# Designing a minibinder for a DUF192 protein

The target was a DUF192 domain-containing protein from Xanthomonadales, or possibly one domain of it. Its site spanned helix, strand and loop, mixing tryptophans and aliphatic side chains with positively charged arginines.

Target sequence: MRPGSIRREGAPPIPRAWAADRWWSRLRGLLARPPLAADGSEALLIRPCASVHTVGMAYPLDLVFLDREGRVLEWREQVAPWRAAACRGAAATVELHGGALARLRPCAGERWRWEPAAVAGKGGTA

Starting minibinder, 91 residues: EEFPLGLSDEEEDRLAEREAREFYRENPRAARRHARAARRRRAAGASPAEDFDRLMMDFEMDRRYDMALARGGPAGARNFLRIMRRVYHPA

Computed backbone of the complex, before any changes:
């Protein structure tokens, strides 16, 4: 997955984030990966994505649904394993550990922007 | 072994292929279906990249189905299929 951060308009960023934009990576999500930190410092960005599931998860997730411009449409806290959630009109979904949104406290319409890590120097990519 | 978030695409692909190989080694009927589907896609002209993506998607679905069945039996598997339909094929 692509490393980076999520900048938040008028709020502290999410400093460690990963983007899943391949078909099977989006299906896999967080399954069989180390849990994200629950303090709001880590997130998974899935795009394109308007609906997600928590099948196979061992812990609850917090979810943020973004439009094409990166504006927060809706969020869900403490979505239990083995469930689904969707937001009509969402272009991307951010998954966080359950409890993270209690720290981040998003507002509707707040802009969240993906910032890829500045690591253009790895092997043939620099 | 663990599947870290910070892996490159190539590293993720290698680990996912290893996971799939181990899963299908333990599930020979699913392995035959998986192999037949792969042969059909290649015969129909799928590129290697398209075929890889579809193989991994099929593996992720097969593994989750197996987890759902182990957790909740036939009812668990039906619930999994219902969730997948709602998420990927909304009405």
């Amino acid at each position: 997955m692509r490393p980076g951060s999520i900048r938040r308009e008028g709020a502290p960023p999410i400093p460690r984030a990963w983007a899943a934009d391949r078909w099977w990576s989006r299906l896999r999500g967080l399954l069989a990966r180390p849990p994200l930190a629950a303090d709001g410092s880590e997130a998974l960005l899935i795009r394109p994505c308007a609906s997600v599931h928590t099948v196979g998860m061992a812990y609850p997730l917090d979810l943020v649904f973004l439009d094409r411009e990166g504006r927060v449409l809706e969020w869900r806290e403490q979505v239990a394993p083995w469930r689904a959630a969707a937001c009509r009109g969402a272009a991307a979904t951010v998954e966080l550990h359950g409890g993270a949104l209690a720290r981040l406290r998003p507002c509707a319409g707040e802009r969240w922007r993906w910032e890829p890590a500045a690591v253009a120097g790895k092997g043939g990519t620099a | 072994e663990e599947f870290p978030l910070g892996l490159s695409d190539e590293e993720e692909d290698r680990l996912a292929e290893r996971e799939a190989r181990e899963f299908y080694r333990e599930n020979p009927r699913a392995a035959r279906r998986h192999a037949r589907a792969a042969r059909r896609r290649r015969a129909a002209g799928a590129s290697p990249a398209e075929d890889f993506d579809r193989l991994m998607m099929d593996f992720e679905m097969d593994r989750r189905y197996d987890m759902a069945l182990a957790r909740g039996g036939p009812a668990g598997a039906r619930n999994f299929l219902r969730i997948m339909r709602r998420v990927y094929h909304p009405a």

All structures and binding effects were computed rather than measured. Substitutions always refer to the binder.

## 1. F3Y and L5Q

The F3Y/L5Q variant's predicted affinity sank below that of the starting design. In the binder's opening loop, Phe3 had rested against target Trp24, Arg28 and Arg33 and made a backbone hydrogen bond with Ala32. Tyr3 traded all of this for target Trp18, while Gln5 left Arg33 for Pro34. This rearrangement may explain the loss.

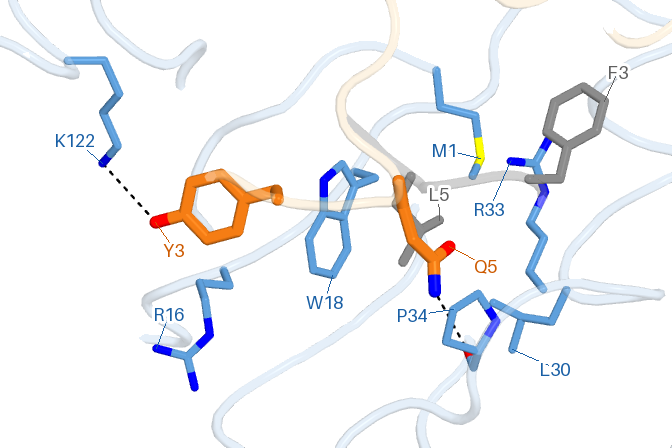
F3Y and L5Q, with the old binder overlaid on the new pose, old side chains in gray, new ones in orange, and target residues including Trp18, Arg33 and Pro34 in blue. These views use one predicted model apiece and draw its polar contacts as dashes; the discussion ignores those that don't recur across predictions.

## 2. A16V, E19I and R71Q

For this binder, A16V, E19I and R71Q were predicted to hinder binding greatly. In helix 1, Val16 lost alanine's contact with target Trp24, and Ile19 lost glutamate's salt bridge to target Arg28. A new hydrogen bond from Gln71 to target Trp82 apparently could not compensate.

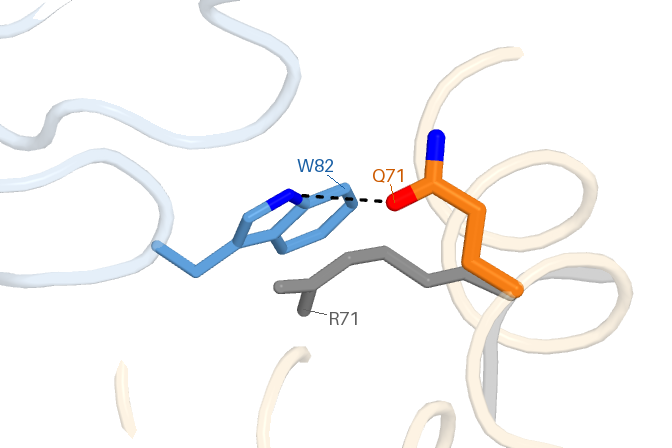
R71Q beside target Trp82.

## 3. F3I and M56Q

The F3I/M56Q variant was expected to bind about as well as the starting design, which remained the best design so far. Ile3 packed less widely than phenylalanine but kept target Arg28 and the backbone bond to Ala32, and Gln56 still lay against target Trp24. The ring at binder position 3 seemed dispensable.

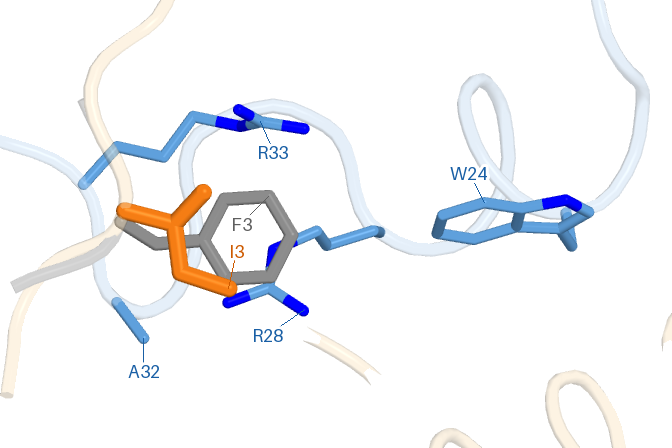
F3I near target Trp24, Arg28, Ala32 and Arg33.

## 4. E2L, F3I, M56Q and N79W

With E2L, F3I, M56Q and N79W, predicted affinity rose above the starting level, and all four were kept. Glu2 had touched only target Pro34, whereas Leu2 also covered Ala32 and Arg33. In helix 4, Asn79 had merely grazed target Trp82, whereas Trp79 lay against it and Val55. Since the other pair had been neutral, one or both of these larger nonpolar surfaces probably supplied the gain.

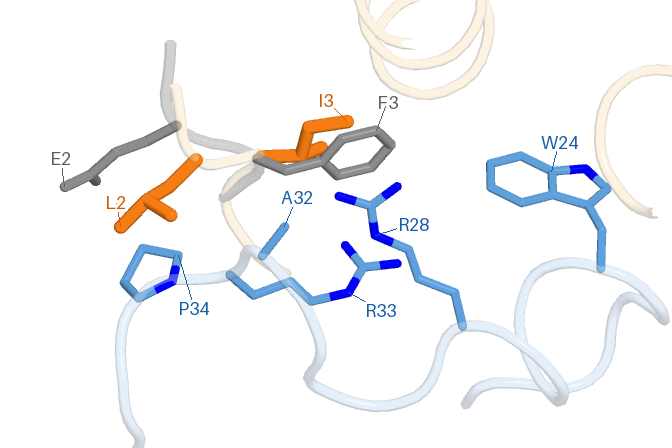
F3I and E2L near target Arg28, Ala32, Arg33 and Pro34.

## 5. L55S, M57S and R64Y

L55S, M57S and R64Y, all in helix 3, helped modelled binding and were carried forward. Tyr64 preserved arginine's contacts, including hydrogen bonds to the target backbone at Leu27 and Arg28, and added packing against Leu27. Ser57 covered less than methionine but hydrogen-bonded to the target Trp24 backbone, while binder Asp53 engaged target Trp23. Position 55 had no lasting contact either way, and no substitution could be credited alone.

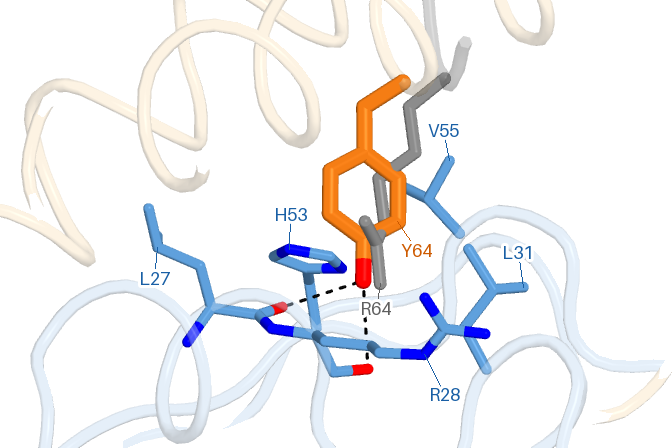
R64Y among target Leu27, Arg28, Leu31, His53 and Val55.

## 6. S57F and E60M

The S57F/E60M variant was expected to bind far less tightly than design 5. Both new side chains reached target Leu27, but Phe57 gave up serine's hydrogen bond and Met60 lost the salt bridge to target Arg28. Nonpolar contact seemed a poor replacement for this polar pair.

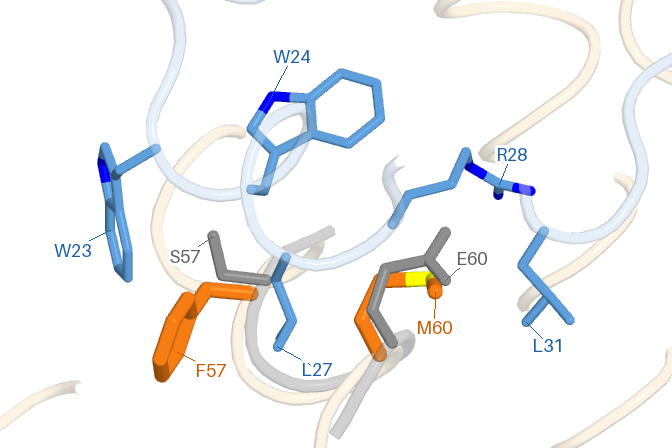
E60M and S57F near target Trp23, Trp24, Leu27 and Arg28.

## 7. E1A, L5Y, E12D and E60V

With E1A, L5Y, E12D and E60V, computed affinity fell far below that of design 5. Position 1 stayed peripheral, and Tyr5 spread onto target Leu30, Pro34 and Leu36. However, the shorter Asp12 lost target Trp24 and the salt bridge to Arg33, and Val60 could not pair with target Arg28. The broken salt bridges were plausible causes.

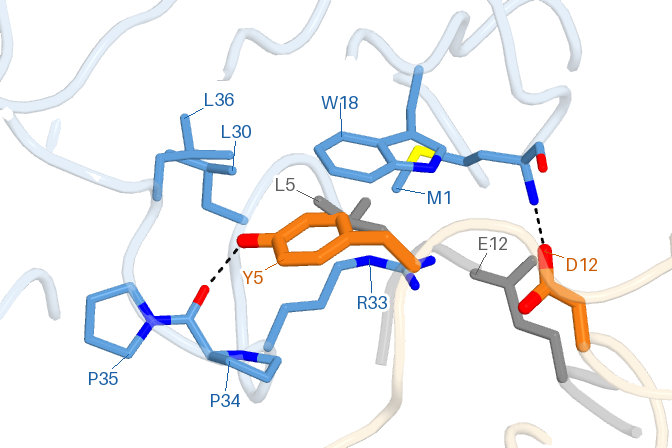
L5Y and E12D near target Met1, Trp18, Arg33 and Pro34.

## 8. E12L and Y64T

E12L and Y64T hindered predicted binding relative to design 5. Leu12 touched only target Met1, forfeiting the Arg33 salt bridge. Of tyrosine's partners, Thr64 retained only target Val55, probably being too short to span the patch.

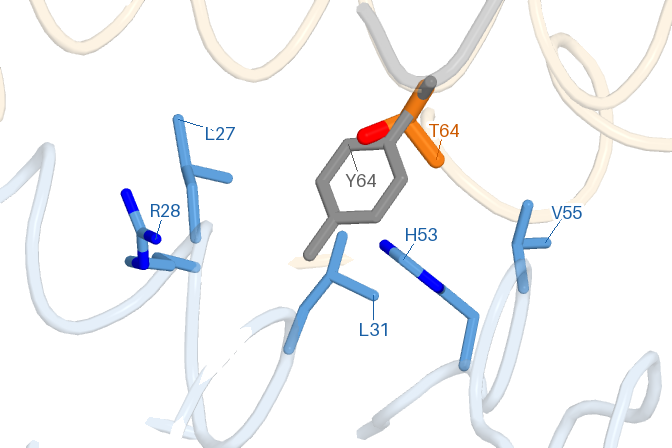
Y64T with target Leu27, Arg28, Leu31, His53 and Val55.

## 9. E1I, L7N, M61V and R63H

The E1I/L7N/M61V/R63H variant was expected to bind much more weakly than design 5. Binder positions 1 and 7 had little contact to lose, but Val61 scarcely reached target Leu27, where methionine had rested. His63 removed a positive charge beside target Arg28, which would ordinarily help. The contacts did not fully explain so large a drop.

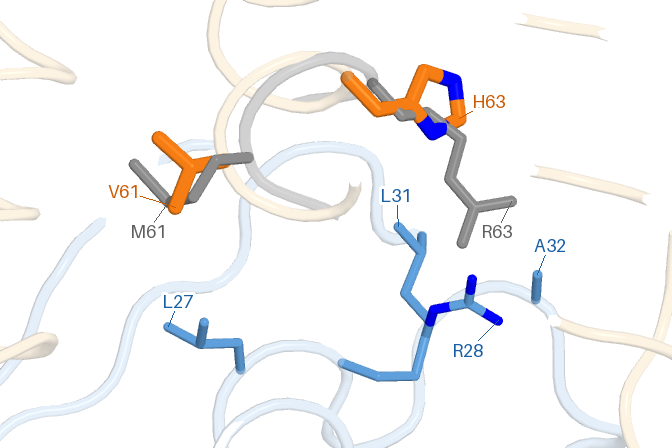
R63H and M61V near target Leu27 and Arg28.

## 10. L7I and A16M

The L7I/A16M variant's modelled affinity dropped below that of design 5. Ile7 lost a marginal contact with target Met1. Met16 kept target Trp24 and added Arg28, but binder Ile3 left that arginine and binder Asp53 left target Trp23. Extra bulk at position 16 may have disturbed the fit.

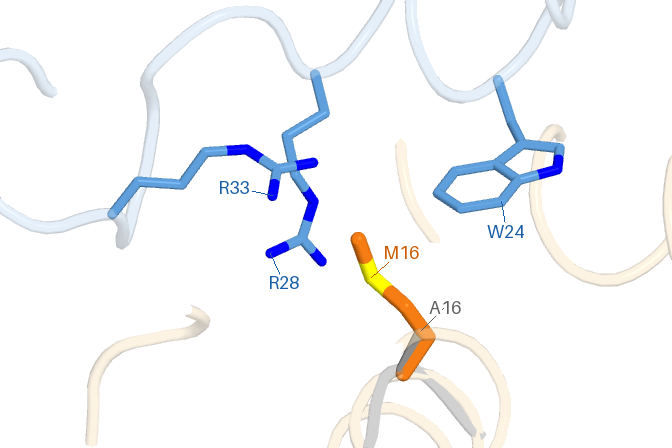
A16M beside target Trp24, Arg28 and Arg33.

## 11. I3Y, S57F and V87F

I3Y, S57F and V87F severely hindered predicted binding compared with design 5. Tyr3 added a hydrogen bond to target Arg28, and Phe87, like valine, touched target Ser51. As in design 6, binder residues 53 and 57 lost their hydrogen bonds to the target's Trp23–Trp24 backbone, casting suspicion on the shared Phe57.

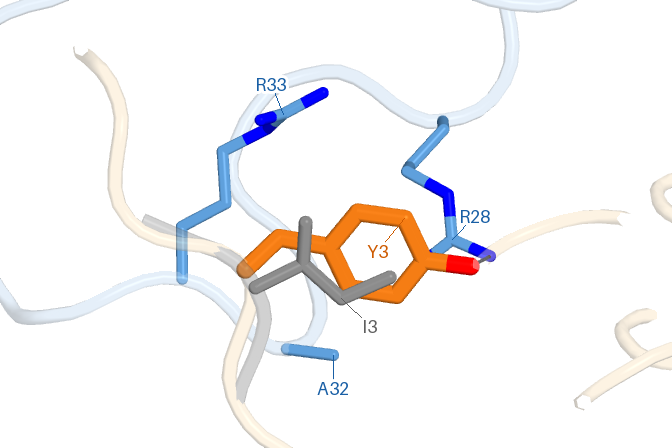
I3Y beside target Arg28, Ala32 and Arg33.

## 12. R63L and A68L

The R63L/A68L variant was expected to bind far less tightly than design 5. Locally it looked attractive: Leu63 removed the like charge near target Arg28, and Leu68 reached target Val55 and Trp82 better than alanine had. Binder Ile3 and Phe52 lost contacts elsewhere, but the size of the penalty remained unexplained.

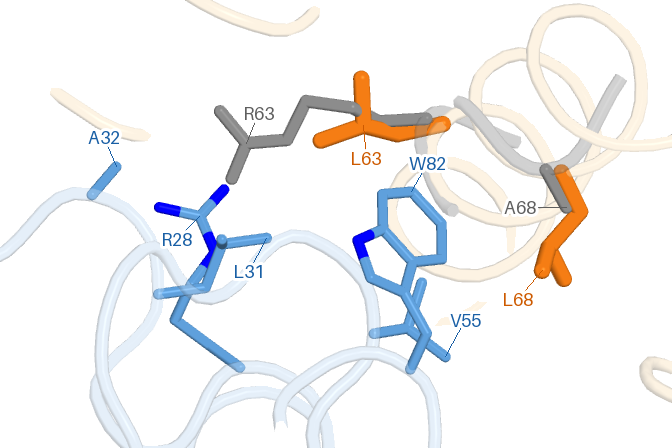
R63L and A68L near target Arg28, Val55 and Trp82.

## 13. Y64M and V87L

The Y64M/V87L variant's predicted affinity climbed above that of design 5, making it the best design so far. Met64 kept tyrosine's packing against target Leu27, Leu31, His53 and Val55 without its hydrogen bonds, suggesting that nonpolar reach mattered more. In helix 4, Leu87 exchanged valine's packing against target Ser51 for a backbone hydrogen bond and reached target His53 and Ala84. Either substitution could have supplied the gain.

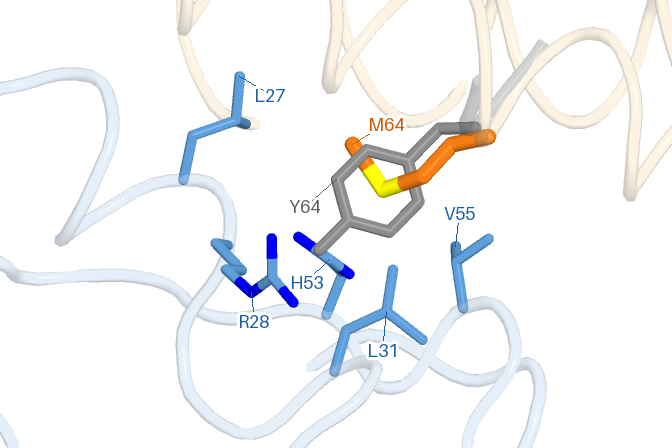
Y64M among target Leu27, Leu31, His53 and Val55.

## 14. M67E, R71V, L87R and Y88F

M67E, R71V, L87R and Y88F greatly hindered computed binding relative to design 13. Glu67 shifted from target Gly56 to Trp82, which Val71 still touched. Arg87 bonded to the target Arg26 backbone, but both it and Phe88 left target His53. Loosening the packing around that histidine may have been costly.

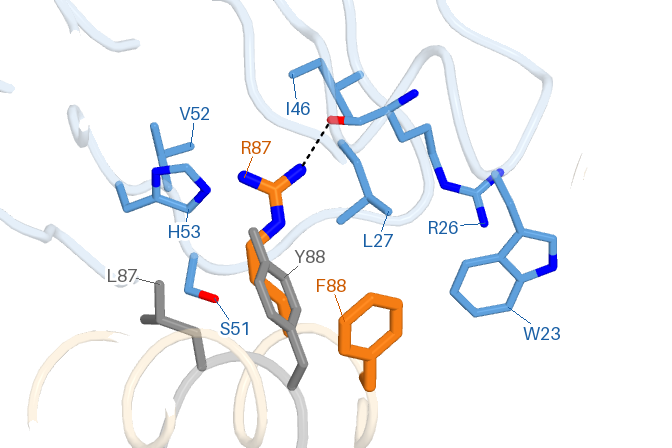
L87R and Y88F near target Trp23, Arg26, Ser51 and His53.

## 15. L5Y and W79V

The L5Y/W79V variant was expected to bind less tightly than design 13. Tyr5 again covered more of the target than leucine, but the small Val79 lost target Val55 and Trp82. This fitted a useful role for binder Trp79 without isolating it.

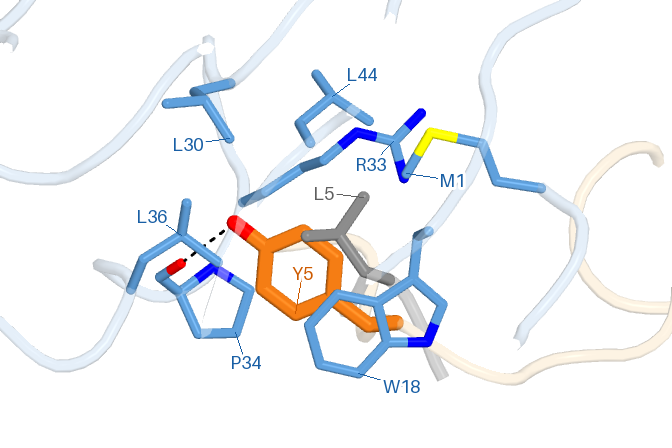
L5Y among target Trp18, Leu30, Arg33, Pro34 and Leu36.

## 16. I3H, L5F and L87A

With I3H, L5F and L87A, predicted affinity fell below that of design 13. His3 gained a hydrogen bond to target Arg28, and Phe5 spread much as tyrosine had. Ala87, however, lost target His53, Ala84 and the bond to Ser51, perhaps outweighing those additions.

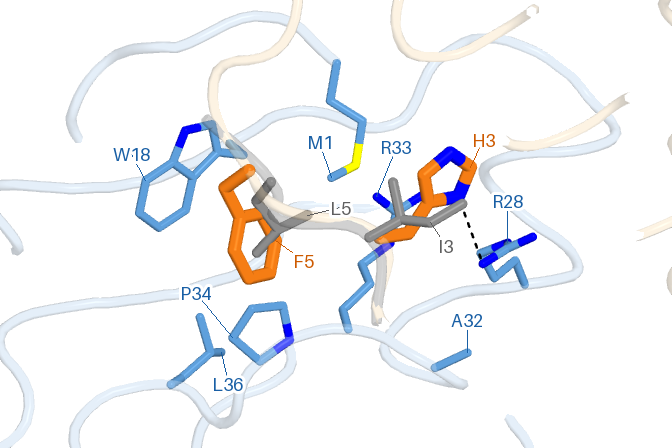
L5F and I3H near target Trp18, Arg28, Arg33 and Pro34.

## 17. D9P and F52I

D9P and F52I hindered modelled binding relative to design 13. In helix 1, Pro9 lacked aspartate's hydrogen bond to the target Met1 backbone, and in helix 3, Ile52 fell short of target Trp24, which phenylalanine had reached. Either loss could have mattered.

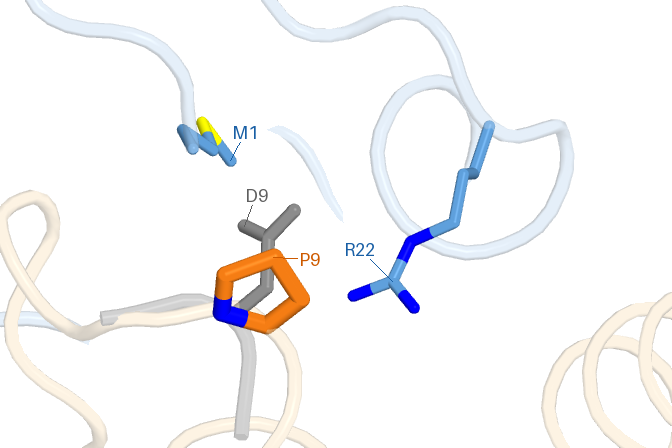
D9P beside target Met1 and Arg22.

## What the target wanted

Design 13 was the best overall, with predicted binding far better than at the start. It carried E2L, F3I, L55S, M56Q, M57S, R64M, N79W and V87L.

Final sequence: ELIPLGLSDEEEDRLAEREAREFYRENPRAARRHARAARRRRAAGASPAEDFDRSQSDFEMDRMYDMALARGGPAGARWFLRIMRRLYHPA

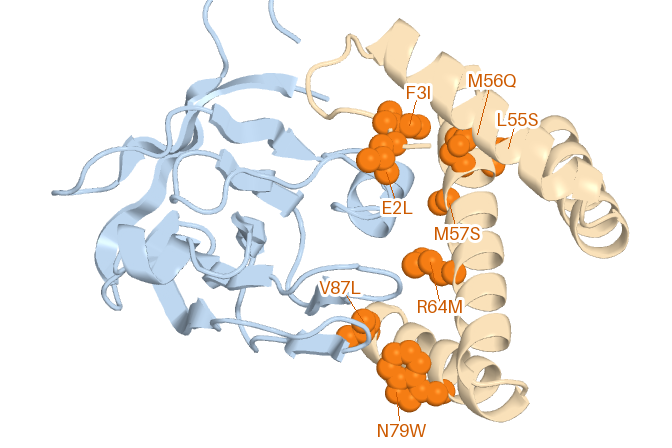
The final complex, with the target pale blue, the binder pale orange and side chains that differ from the start as orange spheres.

Because substitutions came in groups, preferences at single positions remained inferences. The predictions favored binder glutamates at 12, 19 and 60, facing target Arg33 and Arg28. They also favored nonpolar side chains with enough reach: binder Met61 and Met64 against target Leu27, Leu87 and Tyr88 against target His53, and Trp79 against target Val55 and Trp82. Aliphatic residues at binder positions 2, 3 and 5 suited the target loop around Arg33, while the binder's small Ala16 and Ser57, polar Asp53 and aromatic Phe52 suited target Trp23 and Trp24.

The predictions argued against removing those glutamates, shortening the nonpolar anchors, or adding bulk at binder position 16 or a ring at 57. Extra contacts alone were no guide: aromatic residues at binder position 5 touched more of the target, yet never appeared in an improved design.